User: The target is a bacterial protein containing a transcription factor domain. Where does this 68-residue minibinder sit on it?

Target: MNTEYRPMPSSSSAHTAATHRSAASSTGCEETVGTLVWLEEFHQLDQLFNHHHNCSPKLRHPDLISACIARVFAQPEPAKHIFSFLHTQMVLRDQCMPRRQEEIWRAQYVLLLALQKSEMNRHPHPRFDLGQFTTACIALALQEEGAQGKVFEQARRNIAERAVSHLP

Starting binder: SRPLSEEQKERIYIRLIKEAARAFLEEGEDDYDDIARVYELIRRVVDAADADETEEAIRERVEEALRA

Predicted structure:
Amino acid sequence: MNTEYRPMPSSSSAHTAATHRSAASSTGCEETVGTLVWLEEFHQLDQLFNHHHNCSPKLRHPDLISACIARVFAQPEPAKHIFSFLHTQMVLRDQCMPRRQEEIWRAQYVLLLALQKSEMNRHPHPRFDLGQFTTACIALALQEEGAQGKVFEQARRNIAERAVSHLP
Amino acid sequence: SRPLSEEQKERIYIRLIKEAARAFLEEGEDDYDDIARVYELIRRVVDAADADETEEAIRERVEEALRA
């Protein structure tokens, strides 16, 4: 049953349109937010999605992307590493490279939103957007040693934490 | 011809930013404050450029300003 406010999870909507979610649960943690991920990093992530260890239960792309975000924020100085990637590798990227509409869970979206609004996102180049932050987190998380196991473990932890957050 | 258009200034800005980004990667620079300060300086110099300035002249002013 949908709520009267009709926030809905985005599946592949543009990041500019991902503002409403179903309120079947009253917490924001059950909602997803739309984001644009460069296809290059999505393909690296998709290898985890298709890995035979991704089973029981199978983790979905939003779970894996959100786990990548959480992994980056579990490391020392996550903002430094994210902005270093953005100011170098993302700035150098051909902006015509294809992107894919994906979703991230709200709990991890809030981490990126804080960076997007921070003083660190103030250089005179156009401010980095959610898709660029998301893409950076995928790239950085997958560079970590033992990335596959860490991302899977993190995704399952995030799912468990969301399930608990719904208890009265 | 006439003044640099906003579109031409933006193209110059993007090229100069990419030059700086390549230099940061070659040097191993990862201090975001230093990177952001350089990009803000480049924006200021490009935005203030005179209508008849060439991209090369703008680049030289950026390099001079970075030494200061």

Reply: Two binder helices lie against a target helix, around His87, Thr88 and Leu92, and a nearby target loop that includes Met120 and Pro124. All structures and changes in binding described here are predictions, not measurements.

User: What does Lys18→Asp + Glu40→Asp do to the binder?

Reply: Predicted binding is weaker. Lys18 in helix 1 originally rests against target Leu92, while Glu40 in helix 2 grazes Pro124. The variant cannot be placed reliably, and neither mutation can be singled out.

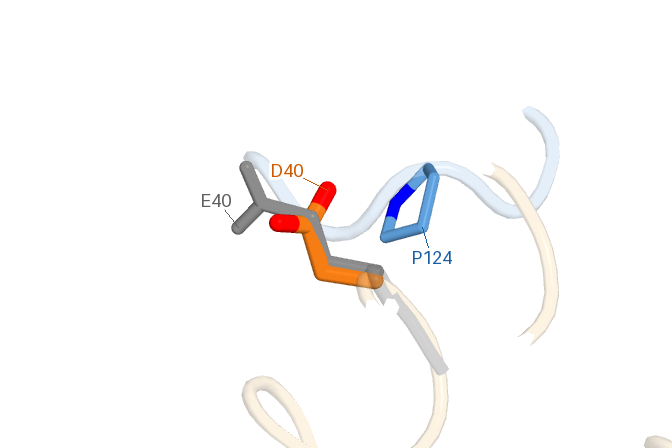
Glu40→Asp overlaid on the earlier pose near target Pro124, with the old side chain gray, the new one orange and target residues blue. These views use one predicted model apiece and draw its polar contacts as dashes; the text follows the consensus of the predictions, so the two can differ.

User: And Leu25→Tyr?

Reply: The calculation disfavors it. Leu25 in helix 1 nestles against target Thr88, Gln89 and Leu92. A bulky aromatic ring may fit poorly there, though no dependable pose is available to show this.

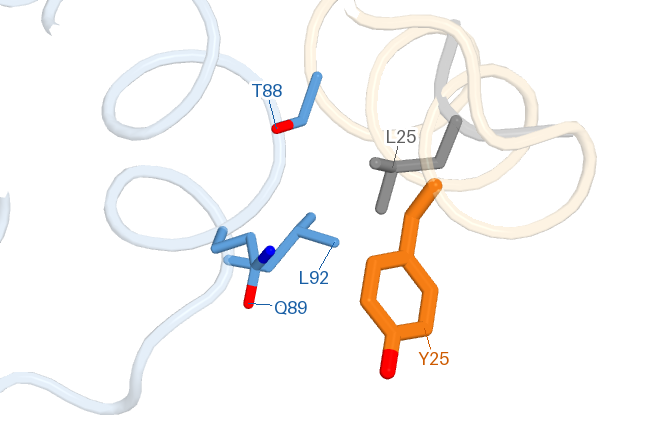
Leu25→Tyr beside target Thr88, Gln89 and Leu92.

User: What about Lys18→Val?

Reply: Predicted affinity is much lower, and the binder's placement becomes uncertain. Lysine's long carbon chain can lie against target Leu92; valine, like the earlier aspartate, may be too short.

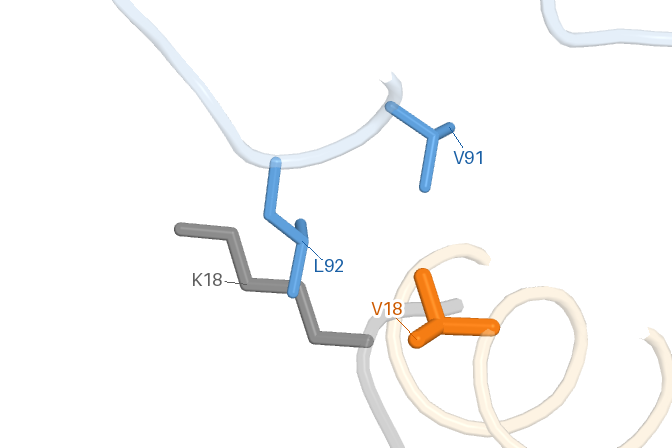
Lys18→Val beside target Val91 and Leu92.

User: How does Glu10→Asp + Ala21→Leu + Tyr39→Ser + Glu40→Asp fare?

Reply: It comes out behind in the prediction, without a trustworthy pose. Tyr39 in helix 2 hydrogen-bonds to the backbone of target His87 and contacts His87 and Pro124, a reach serine probably lacks. Leucine might also crowd target Leu92 where Ala21 sat. Both glutamates only skim the target loop, but the four effects cannot be separated.

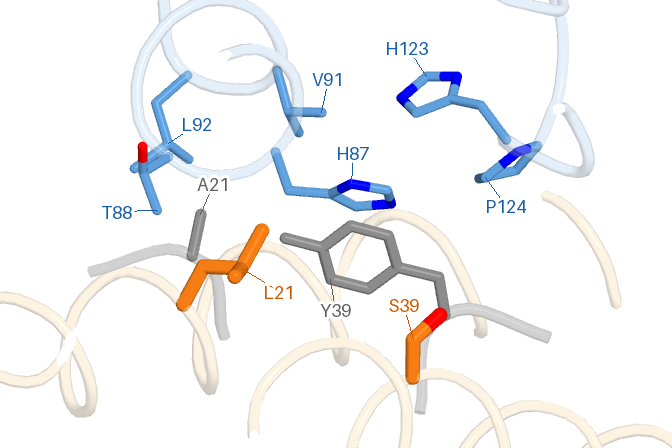
Ala21→Leu + Tyr39→Ser near target His87, Thr88, Leu92 and Pro124.

User: What happens with Asp30→Thr?

Reply: Predicted binding is much stronger, and this becomes the working design. Asp30, in a binder loop, only brushes target Lys80 and Ser84, whereas Thr30 makes a backbone hydrogen bond to Ser84. Threonine may help the loop settle against the target helix, apparently outweighing binder Ile35's lost contact with His87.

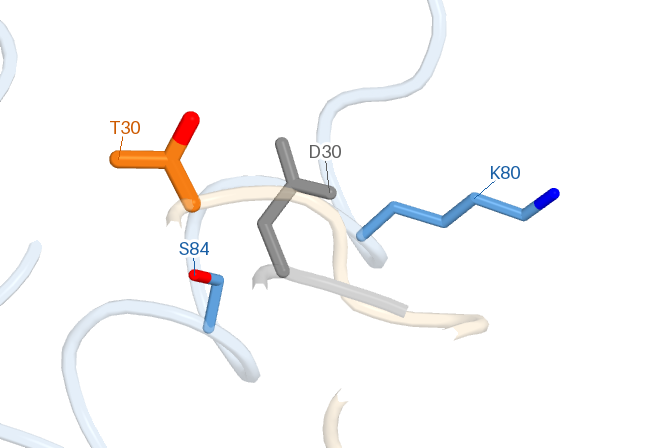
Asp30→Thr beside target Lys80 and Ser84.

User: And Glu40→Asn on that design?

Reply: Predicted affinity is essentially unchanged, so the mutation is not kept. Neither side chain steadily touches the target, and binder Leu25 loses contact with target Leu92 at no evident cost.

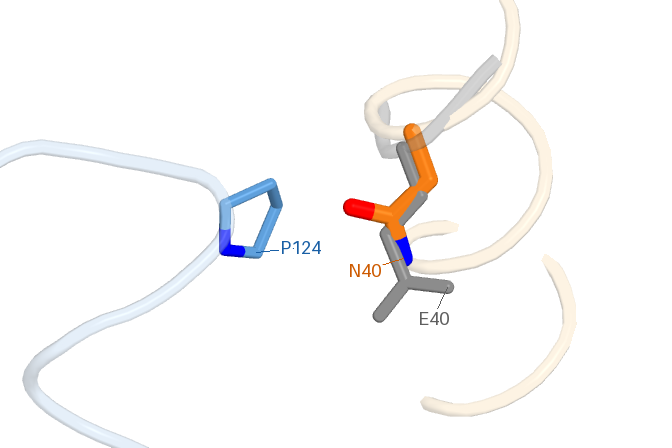
Glu40→Asn near target Pro124.

User: What does Arg43→Trp do?

Reply: It is favored by the calculation and joins the working design. Arg43 in helix 2 scarcely reaches target His125, while tryptophan lies against His123 and Pro124. Its broad ring plausibly suits those ring-shaped side chains. Binder Tyr13 and Ile17 also gain contacts with target Pro124 and Pro126, respectively, while Leu25 loses Leu92.

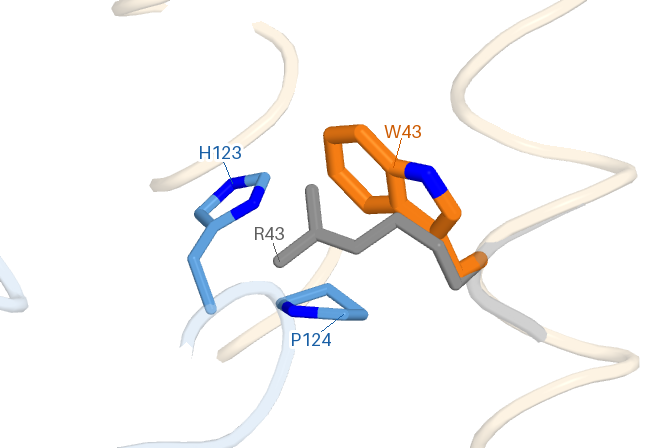
Arg43→Trp near target His123 and Pro124, with the old binder overlaid on the new pose.

User: How about Glu7→Gln + Arg11→Met + Tyr13→Phe + Tyr32→Phe?

Reply: This falls behind the working design in the prediction. Binder positions 7 and 11 stay off the interface. Phe13 still meets target Pro124, and Phe32 keeps Lys80, Phe83, Ser84, His87 and Met120, so the contacts don't explain the decline.

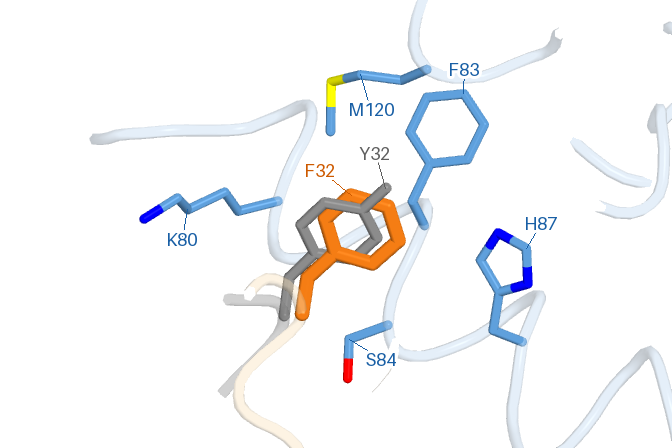
Tyr32→Phe among target Lys80, Phe83, Ser84, His87 and Met120.

User: And Leu25→Met?

Reply: Predicted binding is far weaker. Methionine keeps target Thr88 but trades Gln89 for Leu92, and binder Tyr32 loses target Ser84. Together with the tyrosine result, this suggests that leucine's branched shape matters beyond its hydrophobicity.

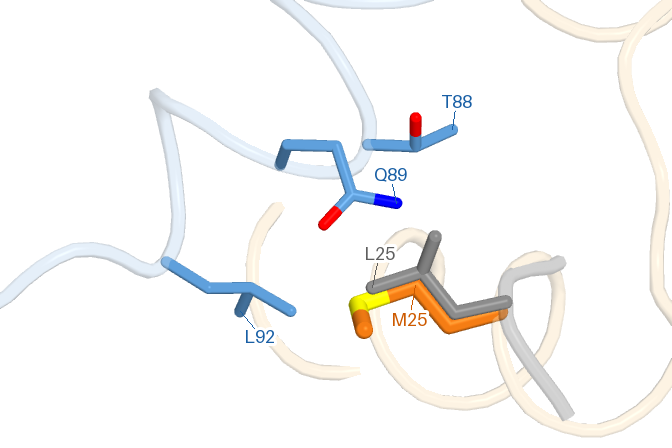
Leu25→Met beside target Thr88, Gln89 and Leu92.

User: What of Tyr13→Gln + Arg15→Ser + Leu25→Gln + Asp33→Tyr?

Reply: The calculation strongly disfavors it and finds no reliable placement. Tyrosine cannot replace Asp33's salt bridge to target Lys80, and polar glutamines may poorly replace Tyr13 against Pro124 and Leu25 against Thr88 and Gln89. Any of these could contribute; Arg15 has no stable contact to lose.

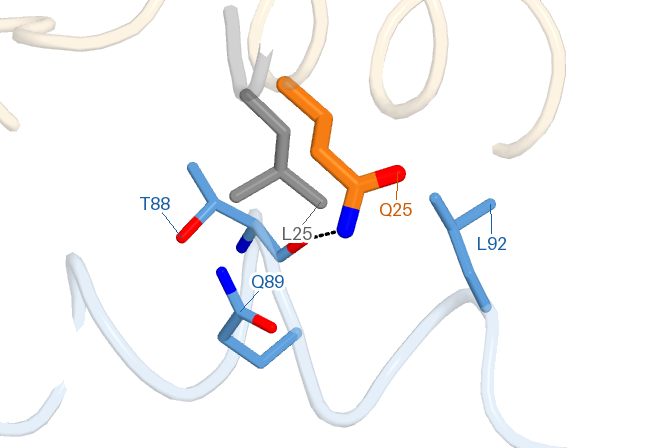
Leu25→Gln beside target Thr88, Gln89 and Leu92.

User: What follows from Arg15→Lys + Ala36→Met?

Reply: Predicted affinity is higher, and both mutations are carried forward. Ala36 in helix 2 hardly reaches target His125, whereas flexible methionine contacts both His87 and His125, although binder Tyr32 loses Ser84 and His87. Position 15 stays off the target, so gap filling by Met36 is a plausible cause, though it is not tested alone.

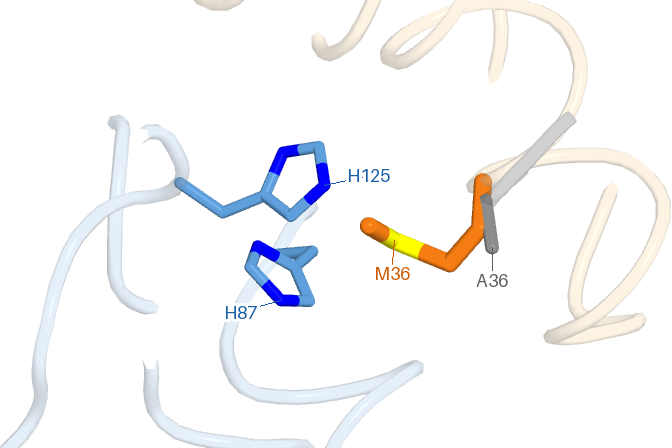
Ala36→Met beside target His87 and His125.

User: And Ala21→Met?

Reply: It comes out far behind in the prediction. Ala21 in helix 1 sits against target Thr88 and Leu92; methionine meets His87 and Leu92. Binder Ile35 and Tyr39 gain histidine contacts, but Tyr13 loses its hydrogen bond to target His125, Ile14 loses Pro126, and Phe24 loses Thr88. The larger side chain may wedge helix 1 away.

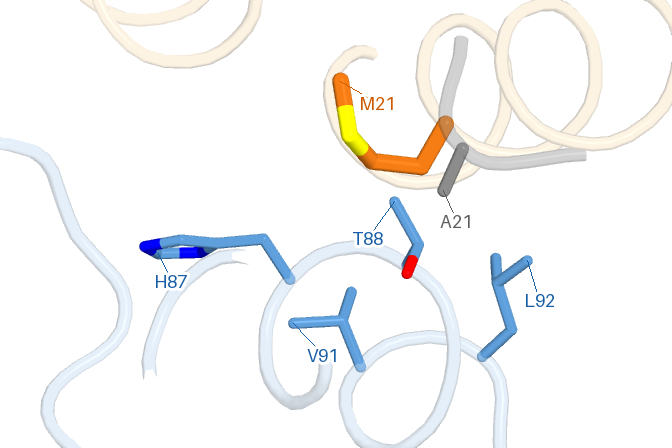
Ala21→Met among target His87, Thr88, Val91 and Leu92.

User: How does Ile14→Val + Lys18→Arg compare?

Reply: Predicted binding is about level, and neither is kept. Arginine retains target Leu92 and adds a hydrogen bond to Val91's backbone, while binder Leu25 regains Leu92. The shorter Val14 loses target Pro126, so gains and losses may cancel.

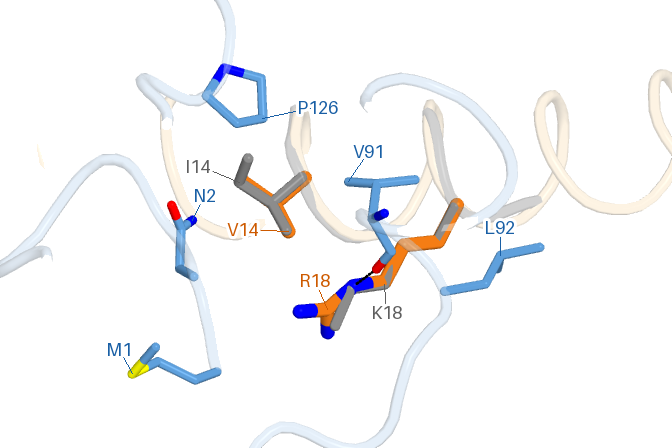
Ile14→Val + Lys18→Arg near target Val91, Leu92 and Pro126.

User: What about Ile14→Met + Ile17→Val + Ala23→Glu + Glu29→Ile?

Reply: This comes out ahead in the prediction and becomes the working design. In helix 1, Met14 keeps target Pro126, while Val17 gives it up and just brushes His125. Positions 23 and 29 make no lasting target contact before or after. The contacts leave the gain unexplained.

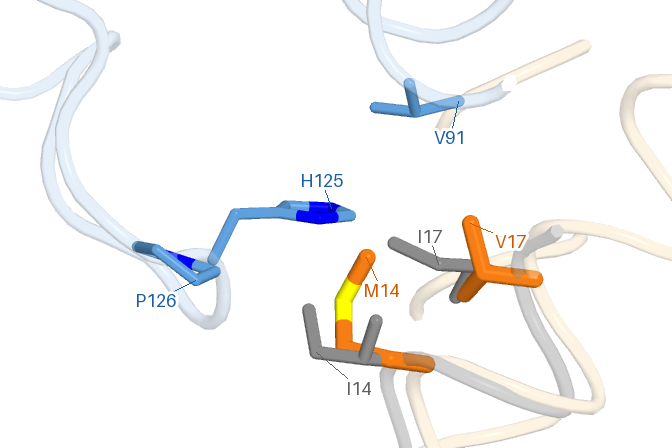
Ile14→Met + Ile17→Val near target Val91, His125 and Pro126.

User: And Ala21→Tyr + Arg22→Trp + Tyr32→Lys + Trp43→Thr?

Reply: Predicted affinity drops sharply, leaving no credible pose. Large rings replace Ala21 and Arg22 beside target Leu92 and may crowd it. Helix 2 meanwhile loses the rings that cover target Lys80, Phe83, Met120 and Pro124, and Lys32 could repel Lys80. Each mutation's share is unknown.

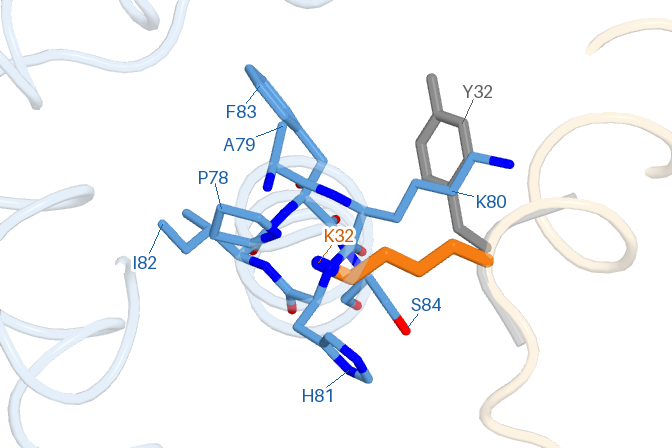
Tyr32→Lys overlaid on the earlier pose near target Lys80, Phe83 and Ser84.

User: What does Met36→Phe do?

Reply: It weakens predicted binding. In the working design, methionine rests on target His87; phenylalanine meets Pro124 instead. A rigid ring may be unable to follow methionine's path to the histidine.

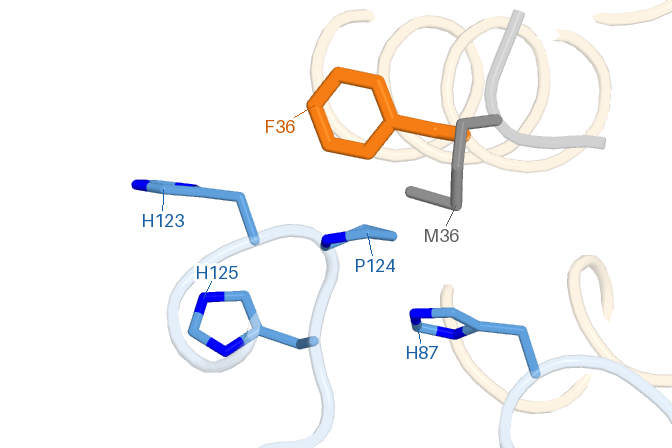
Met36→Phe among target His87, His123, Pro124 and His125.

User: And Phe24→Met?

Reply: It is heavily disfavored by the calculation. Phe24 in helix 1 leans on target Thr88, while methionine finds no steady partner, and binder Ala21 loses Thr88 too. The ring probably helps seat this stretch of helix.

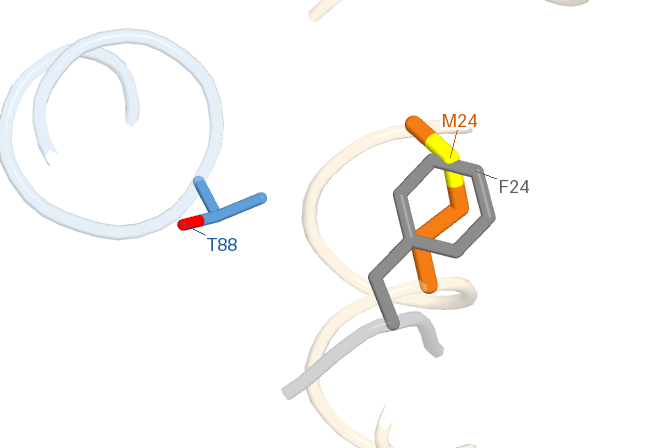
Phe24→Met beside target Thr88.

User: Which design is best overall?

Reply: The one carrying Ile14→Met + Arg15→Lys + Ile17→Val + Ala23→Glu + Glu29→Ile + Asp30→Thr + Ala36→Met + Arg43→Trp. Its predicted binding is much stronger than the starting binder's, and its interface is modelled with confidence.

Final binder: SRPLSEEQKERIYMKLVKEAAREFLEEGITDYDDIMRVYELIWRVVDAADADETEEAIRERVEEALRA

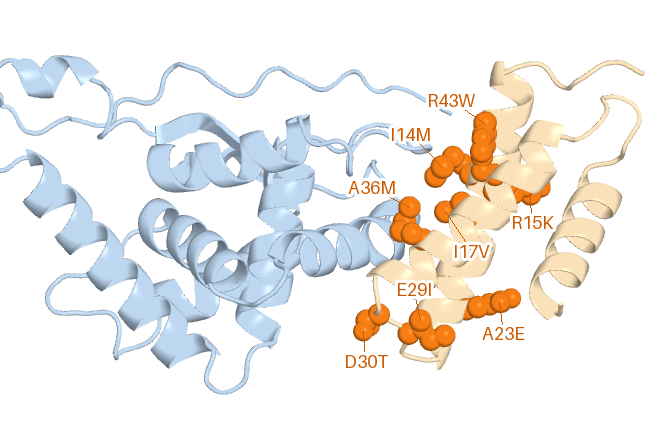
The final complex, with the target pale blue, the binder pale orange and side chains that differ from the start as orange spheres.

User: What does this target want from a binder?

Reply: Along the target helix, the predictions favor a close fit around Thr88, Gln89 and Leu92, supplied by the binder's small Ala21, aromatic Phe24, branched Leu25 and a long side chain at 18. Binder Thr30, strongly favored on its own, makes a backbone hydrogen bond to target Ser84. The model also retains acidic Asp33 against target Lys80, Tyr32 against Phe83 and Met120, and Tyr39 bonded to His87's backbone, though none is tested alone.

At the target's loop of prolines and histidines, the predictions favor broad packing surfaces: binder Trp43 and Tyr13 on Pro124 and Met14 on Pro126, with flexible Met36 on nearby His87. They argue against bulk at binder position 21, short residues at 18, phenylalanine at 36, and treating methionine as interchangeable with Phe24 or Leu25.